Researcher: The target is an archaeal AAA ATPase AAA+ lid domain-containing protein: MPELAARKEIFKIHLEKYKNALKEDIQTLTERLSNKTEDFSGADIESVCREATMAGMREFLGTMEGKEPEKLEGVKFVEYEDFIDAIQEVEEKKERFEEGKRRSEQLAYL

The starting antibody Fv, with heavy (HC) and light (LC) chains each numbered sequentially, is: VH: EVQLVQSGAEVKKPGSSVKVSCKASGYTIRDALSHWVRQAPGQSLEWIGYIFPVFDLKDYNQKFKNRATLTVDNPTNTAYMELSSLRSEDTAFYYCVNYYGYGRYWGQGTLVTVSS VL: DIQLTQSPSTLSASVGDRVTITCRASESIPDNIYEGLTWFQQKPGKAPKLLMYAATNLESGVPSRFSGSGSGTEFTLTISSLQPDDFATYYCQQGDLFTLSFGQGTKVEVK

Computed backbone of the complex, before any changes:
Amino acid sequence: MPELAARKEIFKIHLEKYKNALKEDIQTLTERLSNKTEDFSGADIESVCREATMAGMREFLGTMEGKEPEKLEGVKFVEYEDFIDAIQEVEEKKERFEEGKRRSEQLAYL
Amino acid sequence: EVQLVQSGAEVKKPGSSVKVSCKASGYTIRDALSHWVRQAPGQSLEWIGYIFPVFDLKDYNQKFKNRATLTVDNPTNTAYMELSSLRSEDTAFYYCVNYYGYGRYWGQGTLVTVSS
Amino acid sequence: DIQLTQSPSTLSASVGDRVTITCRASESIPDNIYEGLTWFQQKPGKAPKLLMYAATNLESGVPSRFSGSGSGTEFTLTISSLQPDDFATYYCQQGDLFTLSFGQGTKVEVK
């Protein structure tokens, strides 16, 4: 499992291409997210970044529904909350995986 | 009214390049997620890539990554797909498919024929 | 990458028939506007036309004889009473907003 500094770098790698869509500065964001992702693998962090950016971009597209062409400067798409929701989703998947593993081990003893 | 109008049919020789345009009306292409797909005669649809200008994002199907280039010209509200090193297998209808709001809009298609 | 497999590949039918087309996905498909299972109709020489989105939602202007059902990995498109205008090829499609995958198509032909 990557340490805090490694997690910061992994977040930077995956978020760099989306930086124009991020509400927060990428340095601040990666620091906050790395502090909330102890025990996350590199693959878990990649999933968080992908899910959060997609959620923000779906929100952006929905915001465009029925609108006249206007300046949308400052309209934000990928927010800190999108990442928090994605972290929760990954944590729930990890818990389901661990639960399934415990059941399989229990069945192996029968 | 939302509309996508593509450039006309093209006949190309193997080894050359083609650039297909897709002009949007009724919305700003900067704010749209623009996909490109193709369909060889009698075949299914095949995804080429996307461009999402407002986020400065684009990506390609691995099959096309070395030959396809997607661009947007914001002043003319037009998306472009360029495909290089053409082969006979590239003969197909090429479509732009734009996501804007909840809508999905298709261009009319551009036939690109690659023949000697 | 989600693989989509349609069945049947070709279907011969008459006006008035009930037609059912199946799309099977290699992985479970989310239920939202952008990533949900989508159905297109295509007539020769024309661009595909959107029929259904998010598996069950009818696109505006599409006749009510079209309906969609299913969730997870199995989806159906049903035409309750086939009309002359419905002889076409039907595709299912899915994507995570940034990739698109298409079924191989189902051609509905005049019997």

Modeller: All structures and binding outcomes here are computed predictions, not assay measurements.

Researcher: LC Y34 contacts target R58 and L61, and LC F98 contacts target M54 and M57. Does a variant with LC Y34E and F98M retain, exceed or fall short of the starting binding?

Modeller: It is predicted to retain it, so the start remains the current lead. LC E34 trades target L61 for a salt bridge with R58, while LC M98 adds target Y18. Gains and losses may cancel.

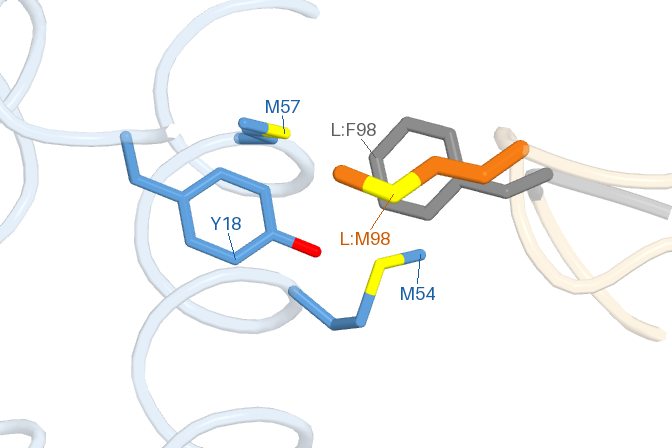
LC F98M, old side chain gray and new orange, with target Y18, M54 and M57 in blue. Here and below, any dashes link polar atoms that lie close in one sampled model; some don't hold up in repeat predictions, and the text doesn't count them.

Researcher: Does LC Y34F, beside target R58 and L61, compromise binding?

Modeller: No, predicted binding matches the current lead, which stays. Phenylalanine keeps both contacts, suggesting the hydroxyl is dispensable.

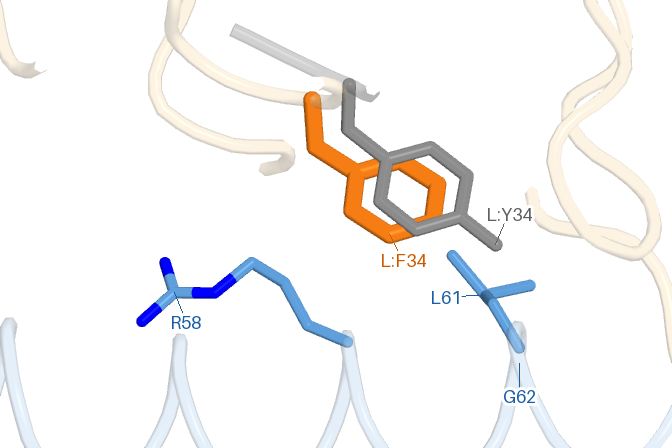
LC Y34F with target R58, L61 and G62.

Researcher: HC T28 grazes target P69, and LC E35 forms a salt bridge with target R58. Is HC T28R with LC E35D harmful or helpful?

Modeller: Helpful in the model, so both carry forward. HC R28 only brushes target E70, and LC D35 keeps the bridge. Elsewhere, HC D56 gains a hydrogen bond to target N20, and LC D96 a salt bridge to target R50. These may explain the gain, but neither mutation can be credited alone.

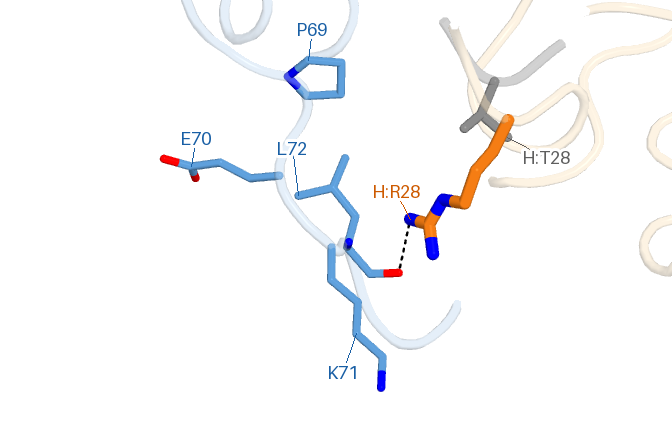
HC T28R with target P69 and E70.

Researcher: LC N32 skims target R58, while LC Y34 contacts target R58 and L61 and now hydrogen-bonds to the G62 backbone. What's the outcome of LC N32V with Y34D?

Modeller: A predicted reduction, so both are dropped. LC V32 makes no lasting contact. LC D34 pairs with target R58 but loses L61 and G62, and HC D56 leaves target N20. The added salt bridge apparently cannot offset those losses.

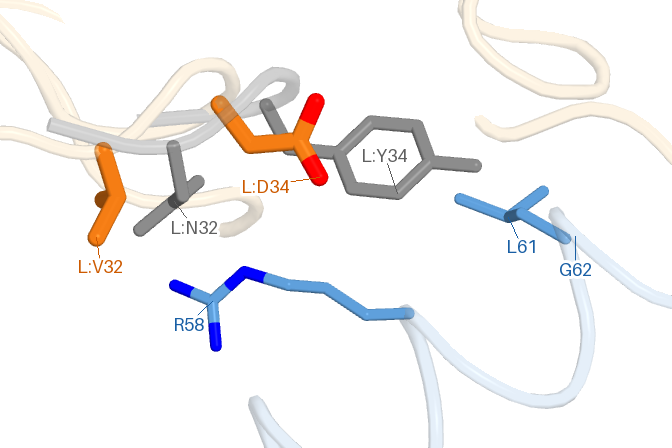
LC N32V and Y34D with target R58, L61 and G62.

Researcher: HC D31 rests against target F60. Does HC D31Y retain, exceed or fall short of the current lead's binding?

Modeller: It is predicted to exceed it, and is kept. Tyrosine covers target F60, M64 and P69, a nonpolar patch that probably suits a ring better than a carboxylate.

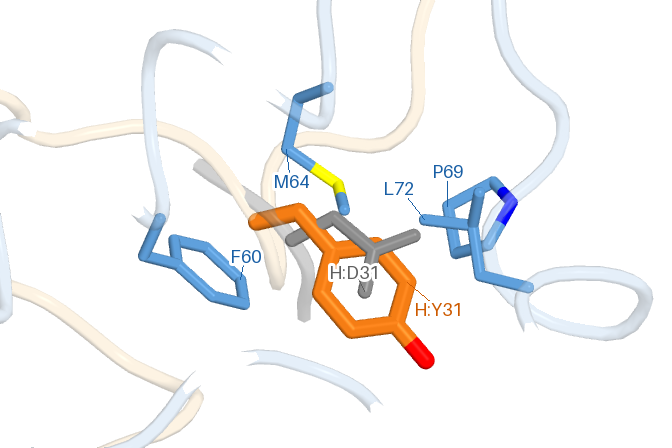
HC D31Y with target F60, M64 and P69.

Researcher: HC F52 lies against target M57, F60 and L61. Does HC F52H compromise binding?

Modeller: Yes, predicted binding falls sharply, so phenylalanine stays. Histidine holds only target M57, and HC V54 and L57 also lose contacts. A smaller, polar ring seems poorly suited to this hydrophobic surface.

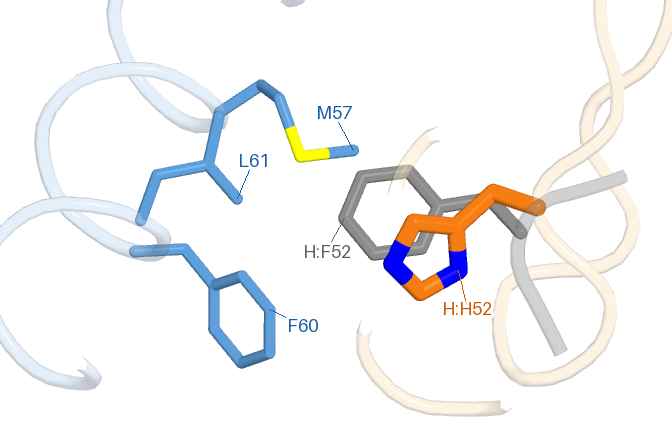
HC F52H with target M57, F60 and L61.

Researcher: HC F55 touches target A21, M57 and F60. Is HC F55V harmful or helpful?

Modeller: Neither; it is modelled as roughly neutral and isn't adopted. Valine sits against target N20, A21 and F77, its backbone hydrogen-bonding to N20, while HC D59 gains a salt bridge to target K17. These may compensate for the missing ring.

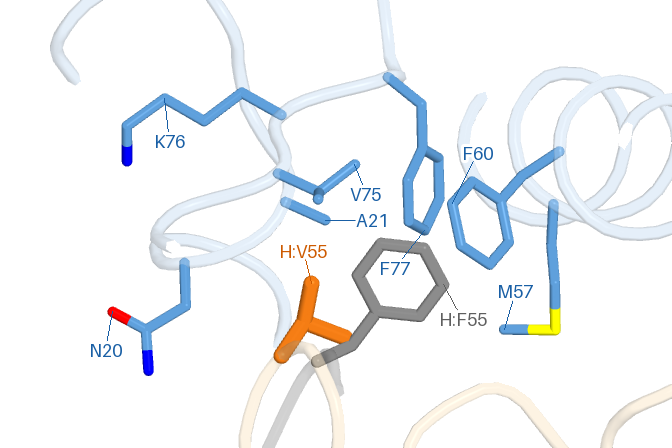
HC F55V with target N20, A21, M57, F60 and F77.

Researcher: HC Y31 covers target F60, M64 and P69. What's the outcome of HC Y31W?

Modeller: No meaningful predicted shift, so tyrosine stays. Tryptophan keeps target M64 and P69 but loses F60; the extra bulk appears to add nothing.

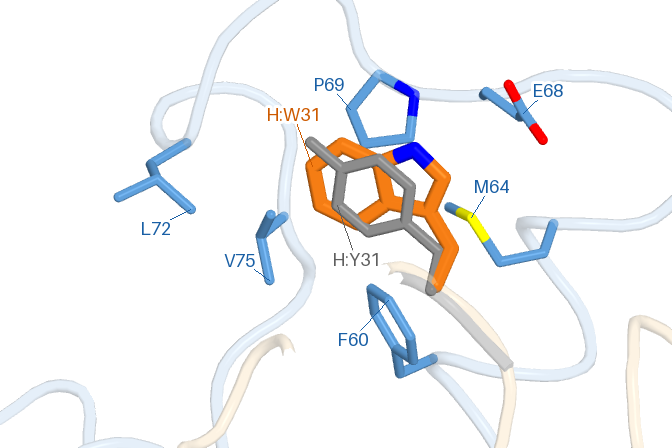
HC Y31W with target F60, M64 and P69.

Researcher: Back at HC F55, against target A21, M57 and F60, does HC F55L retain, exceed or fall short of the current lead's binding?

Modeller: It falls far short in the predictions and is discarded. Leucine touches target A21 and F77, leaving M57 and F60. HC Y31 also loses target F60, which may matter. Yet the smaller valine is tolerated, and the contacts don't fully explain the difference.

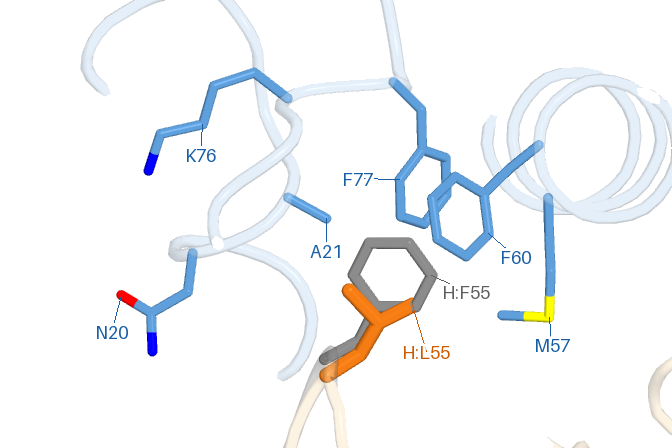
HC F55L with target A21, M57, F60 and F77.

Researcher: HC L57 contacts target Y18 and M57, and LC Y34 contacts target R58 and L61. Does HC L57I with LC Y34F compromise binding?

Modeller: No, it's a predicted improvement, and both join the current lead. HC I57 keeps only target Y18, and LC F34 only target L61. With contacts lost elsewhere too, the interface offers no clear explanation.

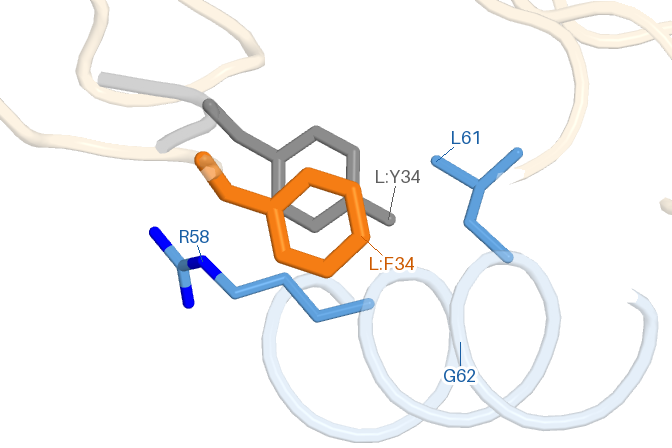
LC Y34F with target R58, L61 and G62.

Researcher: LC F34 now leans on target L61. Is LC F34L harmful or helpful?

Modeller: Roughly neutral by prediction, so phenylalanine remains. Leucine reaches target R58 and L61, suggesting this position doesn't require a ring.

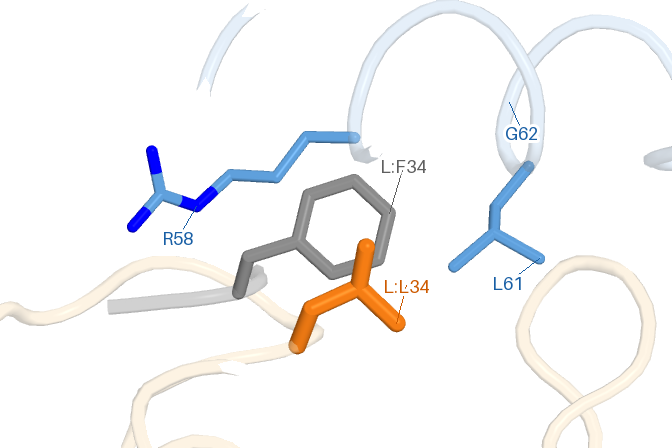
LC F34L with target R58, L61 and G62.

Researcher: HC R30 forms a salt bridge with target E73. HC Y102 touches target G62 and E65, its backbone hydrogen-bonding to the latter. What's the outcome of HC R30G with Y102F?

Modeller: A large predicted reduction; neither is kept. HC F102 preserves those contacts, whereas HC G30 has no stable partner. The lost bridge and glycine's flexibility are plausible causes, though neither mutation is tested alone.

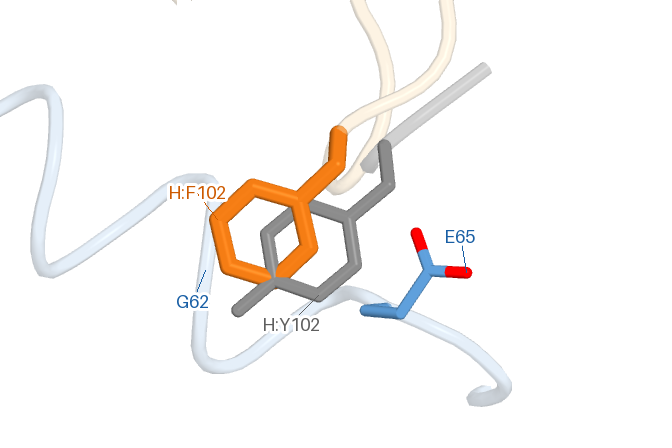
HC Y102F with target G62 and E65.

Researcher: HC I57 touches target Y18. Does HC I57F retain, exceed or fall short of the current lead's binding?

Modeller: Its computed binding exceeds it, and it becomes the current lead. Phenylalanine spans target Y18, A21, T53 and M57, probably filling space that isoleucine leaves open. LC D96 also regains its bridge to target R50.

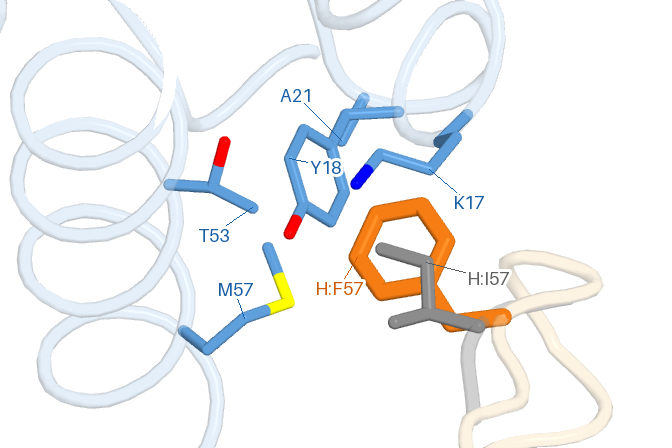
HC I57F with target Y18, A21, T53 and M57.

Researcher: HC F57 spans that patch, and LC T99 hydrogen-bonds to target R50. Does HC F57L with LC T99M compromise binding?

Modeller: Yes, it is predicted to, so both are rejected. HC L57 touches target K17, Y18 and M57 but misses A21 and T53. LC M99 loses the hydrogen bond, and HC R30 and Y31 lose their bonds to target E73. Either mutation could be responsible.

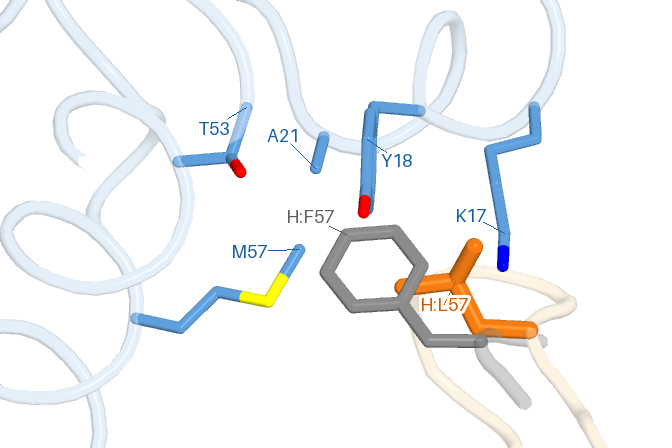
HC F57L with target K17, Y18, A21, T53 and M57.

Researcher: LC F34 now contacts target R58 and L61, and LC L97 contacts both plus target M57. Is LC F34Q with L97W harmful or helpful?

Modeller: Very harmful in the model, so the current lead stands. Each new residue touches only target L61, and HC Y31, F52 and V54 all lose target F60. The pair may shift the whole binding pose, perhaps through tryptophan's bulk.

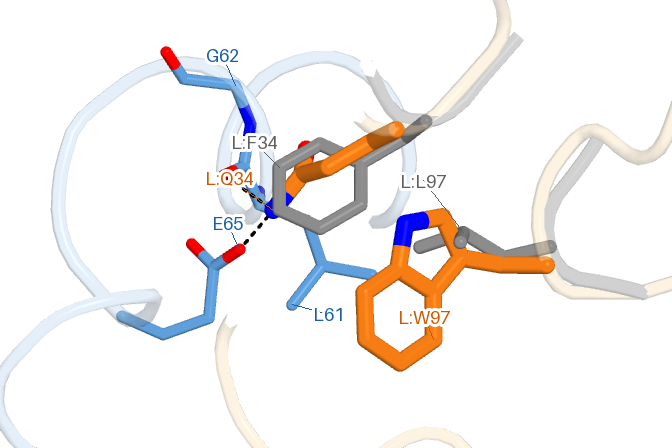
LC F34Q and L97W, with the old binder laid onto the new pose, beside target L61, G62 and E65.

Researcher: Which design comes out best overall?

Modeller: The one carrying HC T28R, D31Y and L57F with LC Y34F and E35D. It has a confidently modelled interface and is predicted to bind far better than the start: VH: EVQLVQSGAEVKKPGSSVKVSCKASGYRIRYALSHWVRQAPGQSLEWIGYIFPVFDFKDYNQKFKNRATLTVDNPTNTAYMELSSLRSEDTAFYYCVNYYGYGRYWGQGTLVTVSS VL: DIQLTQSPSTLSASVGDRVTITCRASESIPDNIFDGLTWFQQKPGKAPKLLMYAATNLESGVPSRFSGSGSGTEFTLTISSLQPDDFATYYCQQGDLFTLSFGQGTKVEVK

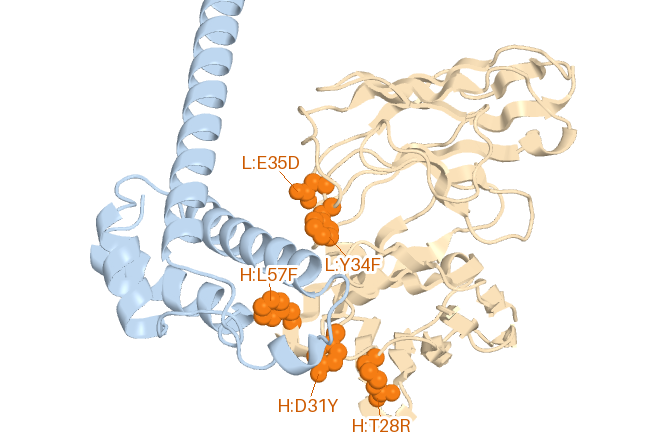
The final complex, target pale blue and binder pale orange, with side chains that differ from the start as orange spheres.

Researcher: What does this target want from a binder?

Modeller: The predictions favor aromatic rings around the target's hydrophobic helical face at M57, F60 and L61: tyrosine or tryptophan at HC 31 and phenylalanine at HC 52, 55 and 57, although valine also serves at HC 55. LC L97 and F98 extend that packing, and LC 34 accepts tyrosine, phenylalanine or leucine.

Around this core, they favor complementary polar partners: HC R30 for target E73, an acid at LC 35 for target R58, and LC D96 and T99 for target R50.

They argue against histidine at HC 52 and leucine at HC 55. Judged only as pairs, HC R30G with Y102F, LC F34Q with L97W, LC N32V with Y34D, and HC F57L with LC T99M are also best avoided. Several of the largest predicted losses strip contacts from target F60, so keeping it well covered looks worthwhile.